# Fitting a nanobody to a DUF1987 domain-containing protein

A protein surface that mixes nonpolar and charged side chains poses a chemical problem: a binder must cover the oily parts without stranding polar groups away from water or a partner. The site considered here, on a DUF1987 domain-containing protein from a Bacteroidota bacterium, was such a surface, built mostly from strands. The binder was a 118-residue nanobody.

Target sequence: MKPLFLKESEVLPAISLNPEIHFFEIKGKSIASDGNLFYNQVLHWLEEYCQNPNNQTTFNFRLEFFNIYSSKMLLSIIYKLNNLKAAGHDVIINWYYKFDDDDMLEAGEDYAFMVDVPFIFIRESNLEDEVFSAIVND

Starting nanobody: QVQLVEYGGGSVQAGGYLRLSCVASGSTSGIRAMGWYRQAPGKERELVASISDDGTTYYADSVKGRFTISRDNAKNTVYLQMNSLKPEDTAVYYCAALWIDDEEHMYWGQGTQVTVSS

Here is the predicted structure of the unmutated complex.
Amino acid sequence: MKPLFLKESEVLPAISLNPEIHFFEIKGKSIASDGNLFYNQVLHWLEEYCQNPNNQTTFNFRLEFFNIYSSKMLLSIIYKLNNLKAAGHDVIINWYYKFDDDDMLEAGEDYAFMVDVPFIFIRESNLEDEVFSAIVND
Amino acid sequence: QVQLVEYGGGSVQAGGYLRLSCVASGSTSGIRAMGWYRQAPGKERELVASISDDGTTYYADSVKGRFTISRDNAKNTVYLQMNSLKPEDTAVYYCAALWIDDEEHMYWGQGTQVTVSS
């Protein structure tokens, strides 16, 4: 299946969906008031993917911030992943949040409660900022 | 531009082990995932194992429990530890990297031969 790449903008996140190397990611900010054309590309791609998916799908939600409009589109994506799990495939969601962003953690927990897909909550301060800080202070 | 160089291929007897390494150079900050593919004569190339920048790994069913992928970010190097090798593991092994910036690209190494004799 052909990968989907959508470049990050000031108001919409980057999308990289690549089944061949098992890499699925939404990364950045989602603050557009109307992102229908953007998110419909992602949802249509996922509809095709679900017809012949990988046996294992790990999907990374690495969002810094998202608005109410985006929350509904993210839920639609998460429901697609839940249907994939219900069809018998192995699906995991990695939900990233910054060390001081309790609202992002709570948002992920709310989504996890609504579906059967397992979520892994990943505190971002342990990844890039801490690694970069350790290198600088060497 | 990213360049990938594989090391560690060779011939071993069944039940043996090999460790492959892949060193990335060039614009490596854009690498989001690395993996090992293999292609046996007359077969399609298949993903053997991959590791993303967050440490998430994937293994093909045929190698689970026998092969381990790992990385050393300080050296931009990915490893494939291959244990309990079988004749069916005989193939050319390719390192690949998923690179993402303004564009998405897959970069490939030239491959290294692994031969497992019975």

All structures and outcomes below were computed predictions, and none was measured. Each trial made one or more replacements in the working design, the best sequence up to that point, and was judged against it. Residues are numbered sequentially along each chain, not by an antibody scheme, and CDR1 to CDR3 are the nanobody's binding loops.

## Trial 1: p.Gly35Ser

Within the binder, p.Gly35Ser decreased predicted affinity for the target. Gly35 in CDR1 had grazed target Ile21, whereas serine made no lasting contact. Hydrogen bonds also disappeared between binder Ser50 and the target Ile21 backbone, and between binder Glu104 and target Asn18. Even a small side chain may have disturbed the fit here, and glycine was kept.

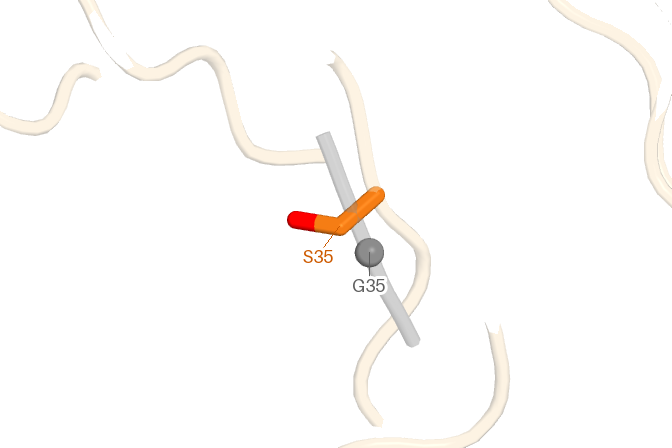
The site of p.Gly35Ser is shown with the old residue gray and the new one orange; target residues, blue in close-ups, are too distant to be drawn here. These views use one predicted model apiece and draw its polar contacts as dashes; the discussion ignores those that don't recur across predictions.

## Trial 2: p.Asp54Leu

For p.Asp54Leu, the verdict was a predicted gain. Asp54 in CDR2 had rested against target Tyr96 and hydrogen-bonded to it. Leucine gave up that bond but lay against both Tyr96 and Arg62 of the target, while binder Tyr58 picked up contact with target Gln56. Covering an aromatic ring and arginine's hydrocarbon stem was probably worth more than the polar bond. Leu54 entered the working design.

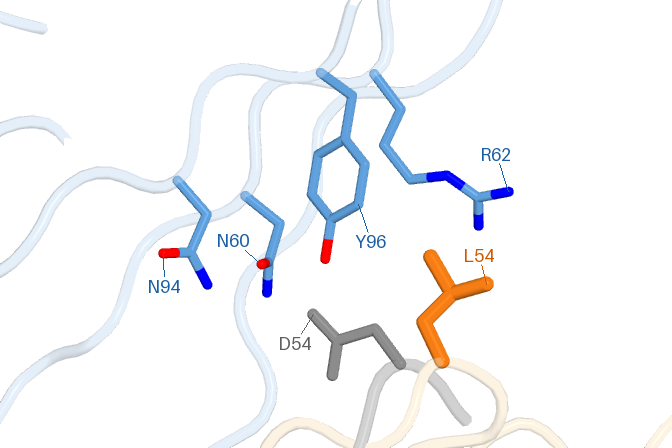
Replacement p.Asp54Leu is shown with target Asn60, Arg62, Asn94 and Tyr96.

## Trial 3: p.Gly55Lys

The outcome of p.Gly55Lys was a gain in computed binding. Neither glycine nor lysine at this CDR2 position touched the target consistently, so the contacts did not explain the improvement. Lys55 was carried forward.

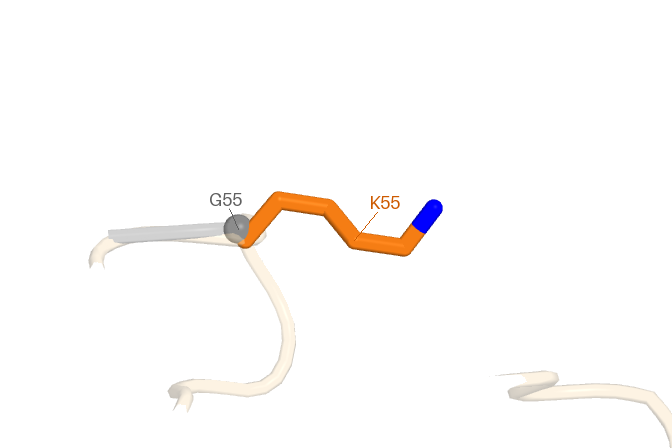
Replacement p.Gly55Lys is shown with no target residue near enough to draw.

## Trial 4: p.Thr56Val and p.Asp101Gly

In models of the complex, the variant with p.Thr56Val and p.Asp101Gly bound more favorably than the working design. Before and after, binder position 56 only brushed target Thr58, Asn60, Asn94 and Tyr96, and position 101 in CDR3 skimmed target Phe5. Valine swaps a hydroxyl for a methyl, and glycine removes a charge and frees the backbone, but the contacts revealed no cause. Both replacements were kept, though neither could be credited alone.

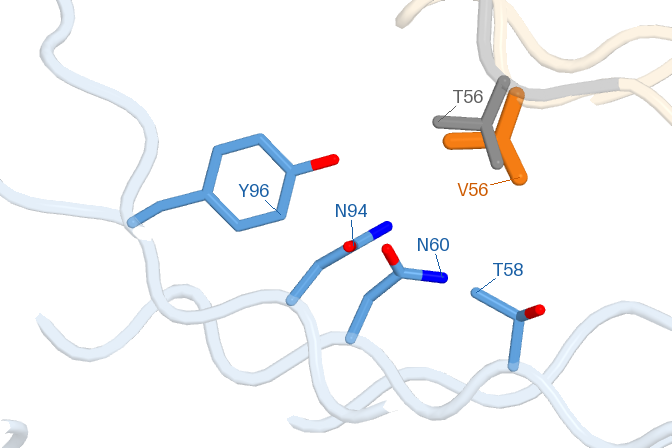
Replacement p.Thr56Val is shown with target Thr58, Asn60, Asn94 and Tyr96.

## Trial 5: p.Tyr58Leu and p.Glu104Leu

All told, the variant with p.Tyr58Leu and p.Glu104Leu was predicted to bind far more weakly. Binder Tyr58 had leaned on target His22 and Gln56, while binder Glu104 had met target Phe5 and hydrogen-bonded to target Ser16. The variant could not be placed reliably on the target. Leucine side chains cannot hydrogen-bond, which may have mattered at either position. The pair was discarded.

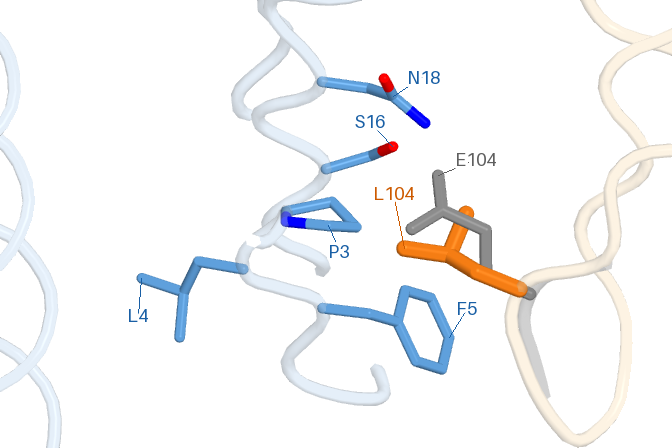
Replacement p.Glu104Leu is overlaid on the earlier design's pose, with target residues including Phe5, Ser16 and Asn18.

## Trial 6: p.Arg32Tyr and p.Met34Phe

Within CDR1, p.Arg32Tyr and p.Met34Phe together sharply decreased predicted affinity. Binder Arg32 had lain against target Phe23 and formed a salt bridge with target Glu25, despite the target's positive Lys27 and Arg62 nearby. Binder Met34 had scarcely reached target Ile21. The variant's binding arrangement was uncertain. Losing the charge pair was one plausible cause and accommodating new rings another. Neither replacement was kept.

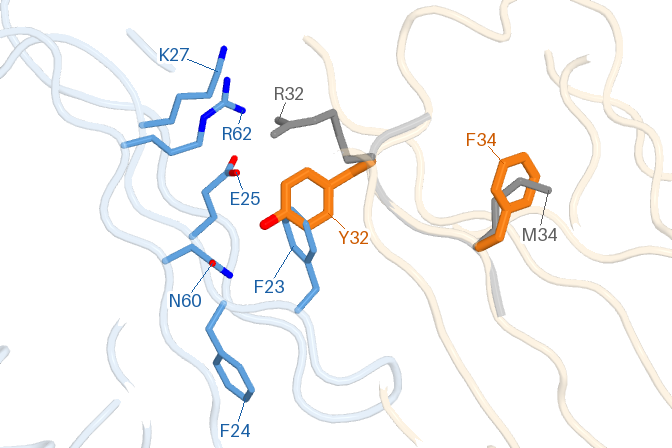
Replacements p.Arg32Tyr and p.Met34Phe are overlaid on the earlier design's pose, with target residues including Phe23, Glu25, Lys27 and Arg62.

## Trial 7: p.Leu98Val

The verdict on p.Leu98Val was a large predicted loss. Leu98 in CDR3 had nestled against target Ile21 and Phe23, and with valine no dependable complex emerged. Valine is also nonpolar, but it is shorter and branches nearer the backbone, so this patch probably needed leucine's shape as well as its oiliness. Leu98 stayed.

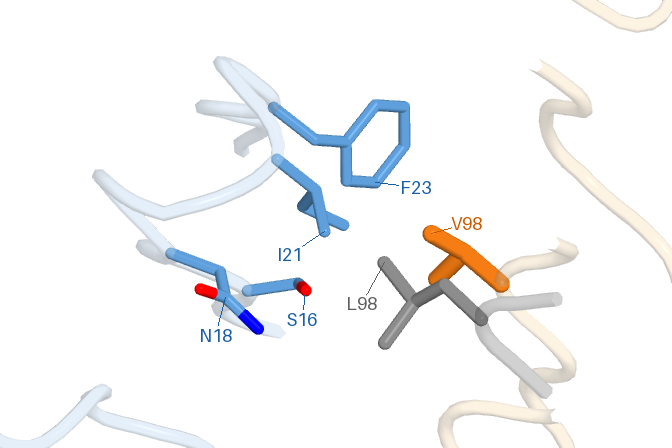
Replacement p.Leu98Val is shown with target Ser16, Asn18, Ile21 and Phe23.

## Trial 8: p.Ser52Ile

The outcome of p.Ser52Ile was a large loss of computed binding. Isoleucine preserved serine's contact with target Phe23, but its CDR2 neighbors changed partners. Binder Leu54 came away from target Arg62 and Tyr96, while binder Asp53 gained a salt bridge to that arginine and binder Lys55 met target Ile122. The added bulk may have displaced the loop, at a cost the new contacts did not repay. Serine was retained.

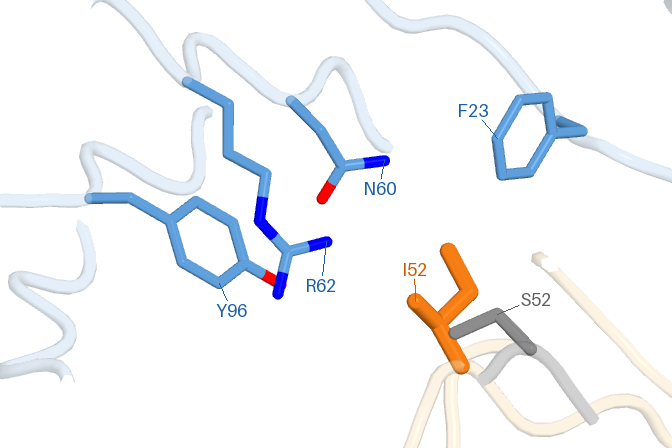
Replacement p.Ser52Ile is shown with target Phe23, Asn60, Arg62 and Tyr96.

## Trial 9: p.Tyr58Asn

In the modelled complex, the p.Tyr58Asn variant bound far less favorably than the working design. Tyrosine in CDR2 had pressed against target His22 and Gln56, whereas asparagine only grazed target Gln56 and Thr58. Target Ile21 gained contact with binder Tyr37 but lost its contact with binder Leu47 and its backbone hydrogen bond to binder Ser50. Asparagine was probably too short to engage this part of the site, and it was not adopted.

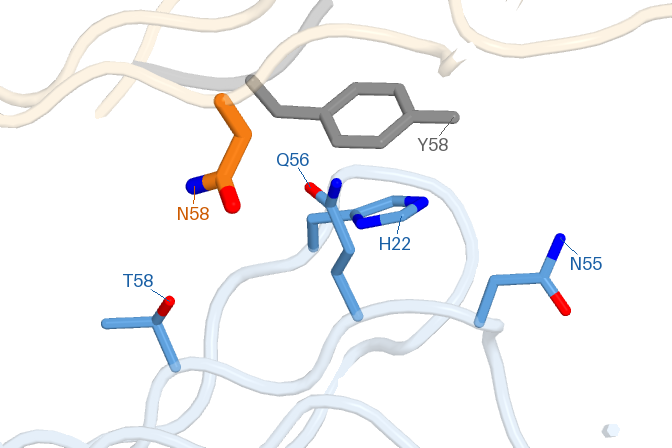
Replacement p.Tyr58Asn is shown with target His22, Asn55, Gln56 and Thr58.

## Trial 10: p.Leu54Gly

Overall, the p.Leu54Gly variant was expected to bind much more weakly. Leucine's close fit against target Arg62 and Tyr96 dwindled to a faint touch, and binder Arg32 left target Phe23. A salt bridge gained between binder Asp53 and target Arg62 did not compensate. Together with the earlier aspartate comparison, this suggested that nonpolar coverage was what position 54 contributed. Leucine remained.

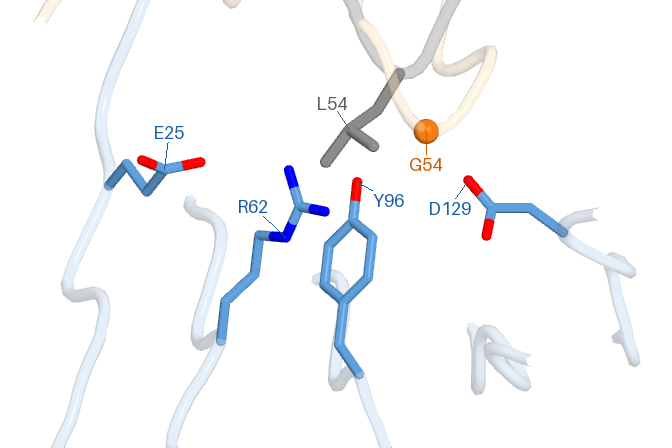
Replacement p.Leu54Gly is shown with target Glu25, Arg62, Tyr96 and Asp129.

## Trial 11: p.Arg32Met and p.Ser52Asp

Within the binder, p.Arg32Met and p.Ser52Asp greatly decreased predicted affinity. Both original residues had contacted target Phe23, and the arginine had paired with target Glu25. The variant had no trustworthy placement. Removing a positive charge while adding a negative one may have suited the surroundings of Glu25 poorly, although the two effects could not be separated. The working design was unchanged.

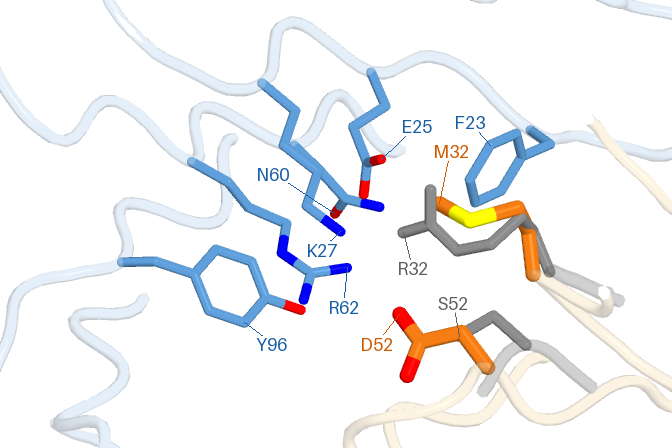
Replacements p.Arg32Met and p.Ser52Asp are shown with target residues including Phe23, Glu25, Lys27 and Arg62.

## Trial 12: p.Glu103Val

For p.Glu103Val, the computed verdict was neutral. Glutamate and valine at this CDR3 position each made only glancing contact with target Phe5. A residue at the fringe of an interface can often change chemistry with little consequence, as seemed to happen here. Glu103 was kept.

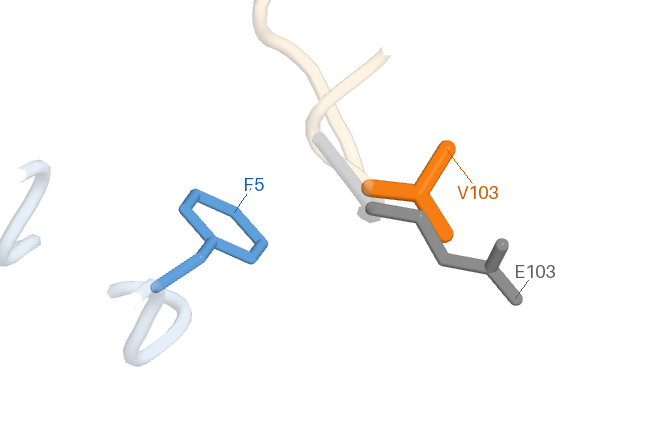
Replacement p.Glu103Val is shown with target Phe5.

## Trial 13: p.Leu98Phe and p.Asp102Gly

The outcome of p.Leu98Phe with p.Asp102Gly was a large loss of predicted binding. Binder Leu98 had fitted against target Ile21 and Phe23, and binder Asp102 had lain alongside target Lys7 in a salt bridge. How the variant would sit was unclear. The ring may have crowded the nonpolar patch, or glycine may have cost CDR3 a useful charge pair. Both replacements were dropped.

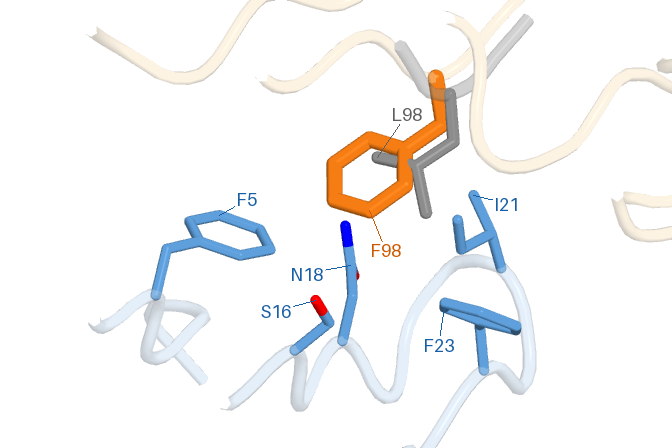
Replacement p.Leu98Phe is shown with target Phe5, Ser16, Asn18, Ile21 and Phe23.

## Trial 14: p.Tyr58Gln

In models of the complex, the p.Tyr58Gln variant bound more favorably than the working design. Tyrosine's packing against target His22 and Gln56 gave way to hydrogen bonds with the target's His22 backbone and Thr58. Glutamine is one methylene longer than asparagine, which probably let its amide reach partners the shorter residue could not.

The binder also shifted on the target. Its Arg32 moved from target Phe23 to Lys27, and its framework Tyr37 transferred both packing and a hydrogen bond from target Glu20 to Ile21, bonding to the backbone in each case. The gain may have owed something to this resettling. Gln58 joined the working design.

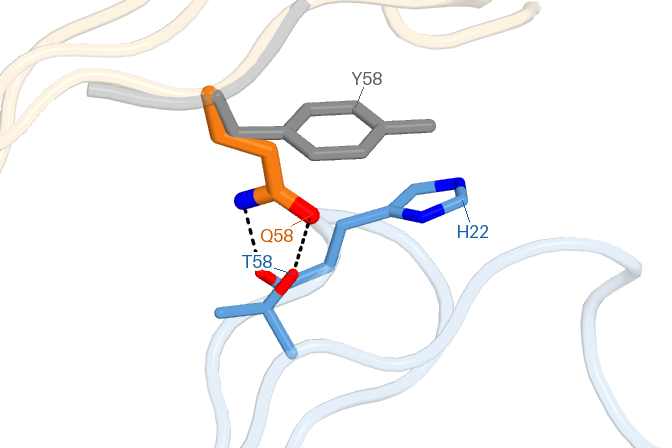
Replacement p.Tyr58Gln is shown with target His22 and Thr58, with the old binder overlaid on the new pose.

## Trial 15: p.Arg32Ile

All told, the p.Arg32Ile variant was predicted to bind far more weakly. In the shifted arrangement, binder Arg32 had kept its salt bridge to target Glu25 while resting on target Lys27. Isoleucine, shorter and uncharged, yielded no reliable complex. Made alone, this replacement pointed to the arginine itself, probably through its charge and reach. Arg32 was retained.

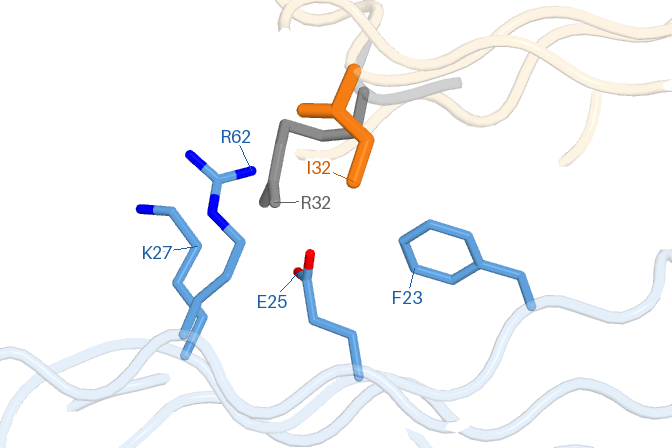
Replacement p.Arg32Ile is overlaid on the earlier design's pose, with target Phe23, Glu25, Lys27 and Arg62.

## Trial 16: p.Arg32Asp

Within the binder, p.Arg32Asp steeply decreased predicted affinity. Arginine had sat near the target's positive Lys27 and Arg62, which might in principle welcome an acid. Aspartate, however, could not preserve the salt bridge to target Glu25 and may have been repelled by it. The variant's placement was unresolved, and arginine stayed.

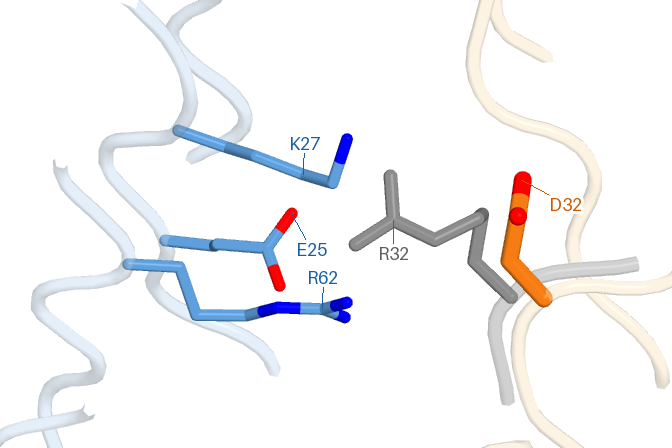
Replacement p.Arg32Asp is overlaid on the earlier design's pose, with target Glu25, Lys27 and Arg62.

## The design with p.Asp54Leu, p.Gly55Lys, p.Thr56Val, p.Tyr58Gln and p.Asp101Gly

The best design overall came from trial 14 and carried these five replacements. It was predicted to bind far better than the starting nanobody, and its interface was modelled with confidence.

Final sequence: QVQLVEYGGGSVQAGGYLRLSCVASGSTSGIRAMGWYRQAPGKERELVASISDLKVTQYADSVKGRFTISRDNAKNTVYLQMNSLKPEDTAVYYCAALWIGDEEHMYWGQGTQVTVSS

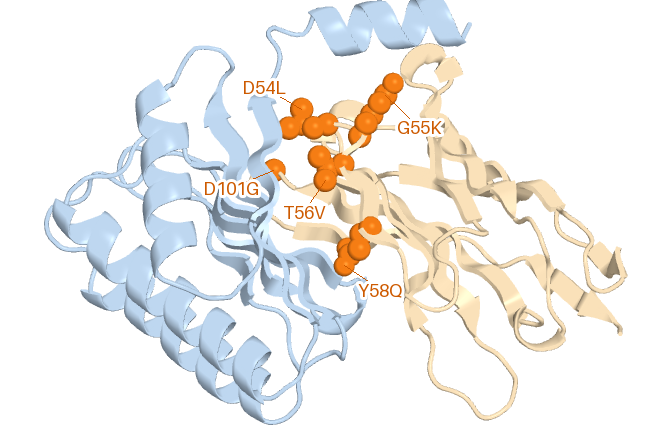
The whole final complex is shown with the target pale blue, the binder pale orange and the side chains that differ from the start as orange spheres.

## What the predictions favored against this target

The predictions favored well-fitted nonpolar side chains over the target's Phe5, Ile21 and Phe23. In the final model, binder Leu98 spanned Ile21 and Phe23. The binder's Tyr37, Met106 and Trp108 also met Ile21, its Ala33 met Phe23 and its Ile100 met Phe5, though these supporting positions were never varied. A second patch centered on target Tyr96, covered by binder Leu54 and Val56, and leucine outperformed both aspartate and glycine at position 54.

Around these patches, the models favored polar side chains long enough to reach a partner: binder Arg32 for target Glu25, and binder Gln58 for the target's His22 backbone and Thr58. Binder Asp102 paired with target Lys7 and binder Glu104 with target Ser16, but each was replaced only alongside another residue, so their individual worth remained uncertain.

The predictions argued against shortening binder Leu98, stripping the side chain from position 54, putting asparagine at 58, or exchanging Arg32 for a nonpolar or acidic residue. They also favored keeping binder Gly35 and Ser52 small, since the larger residue tried at each was accompanied by lost contacts elsewhere in the interface.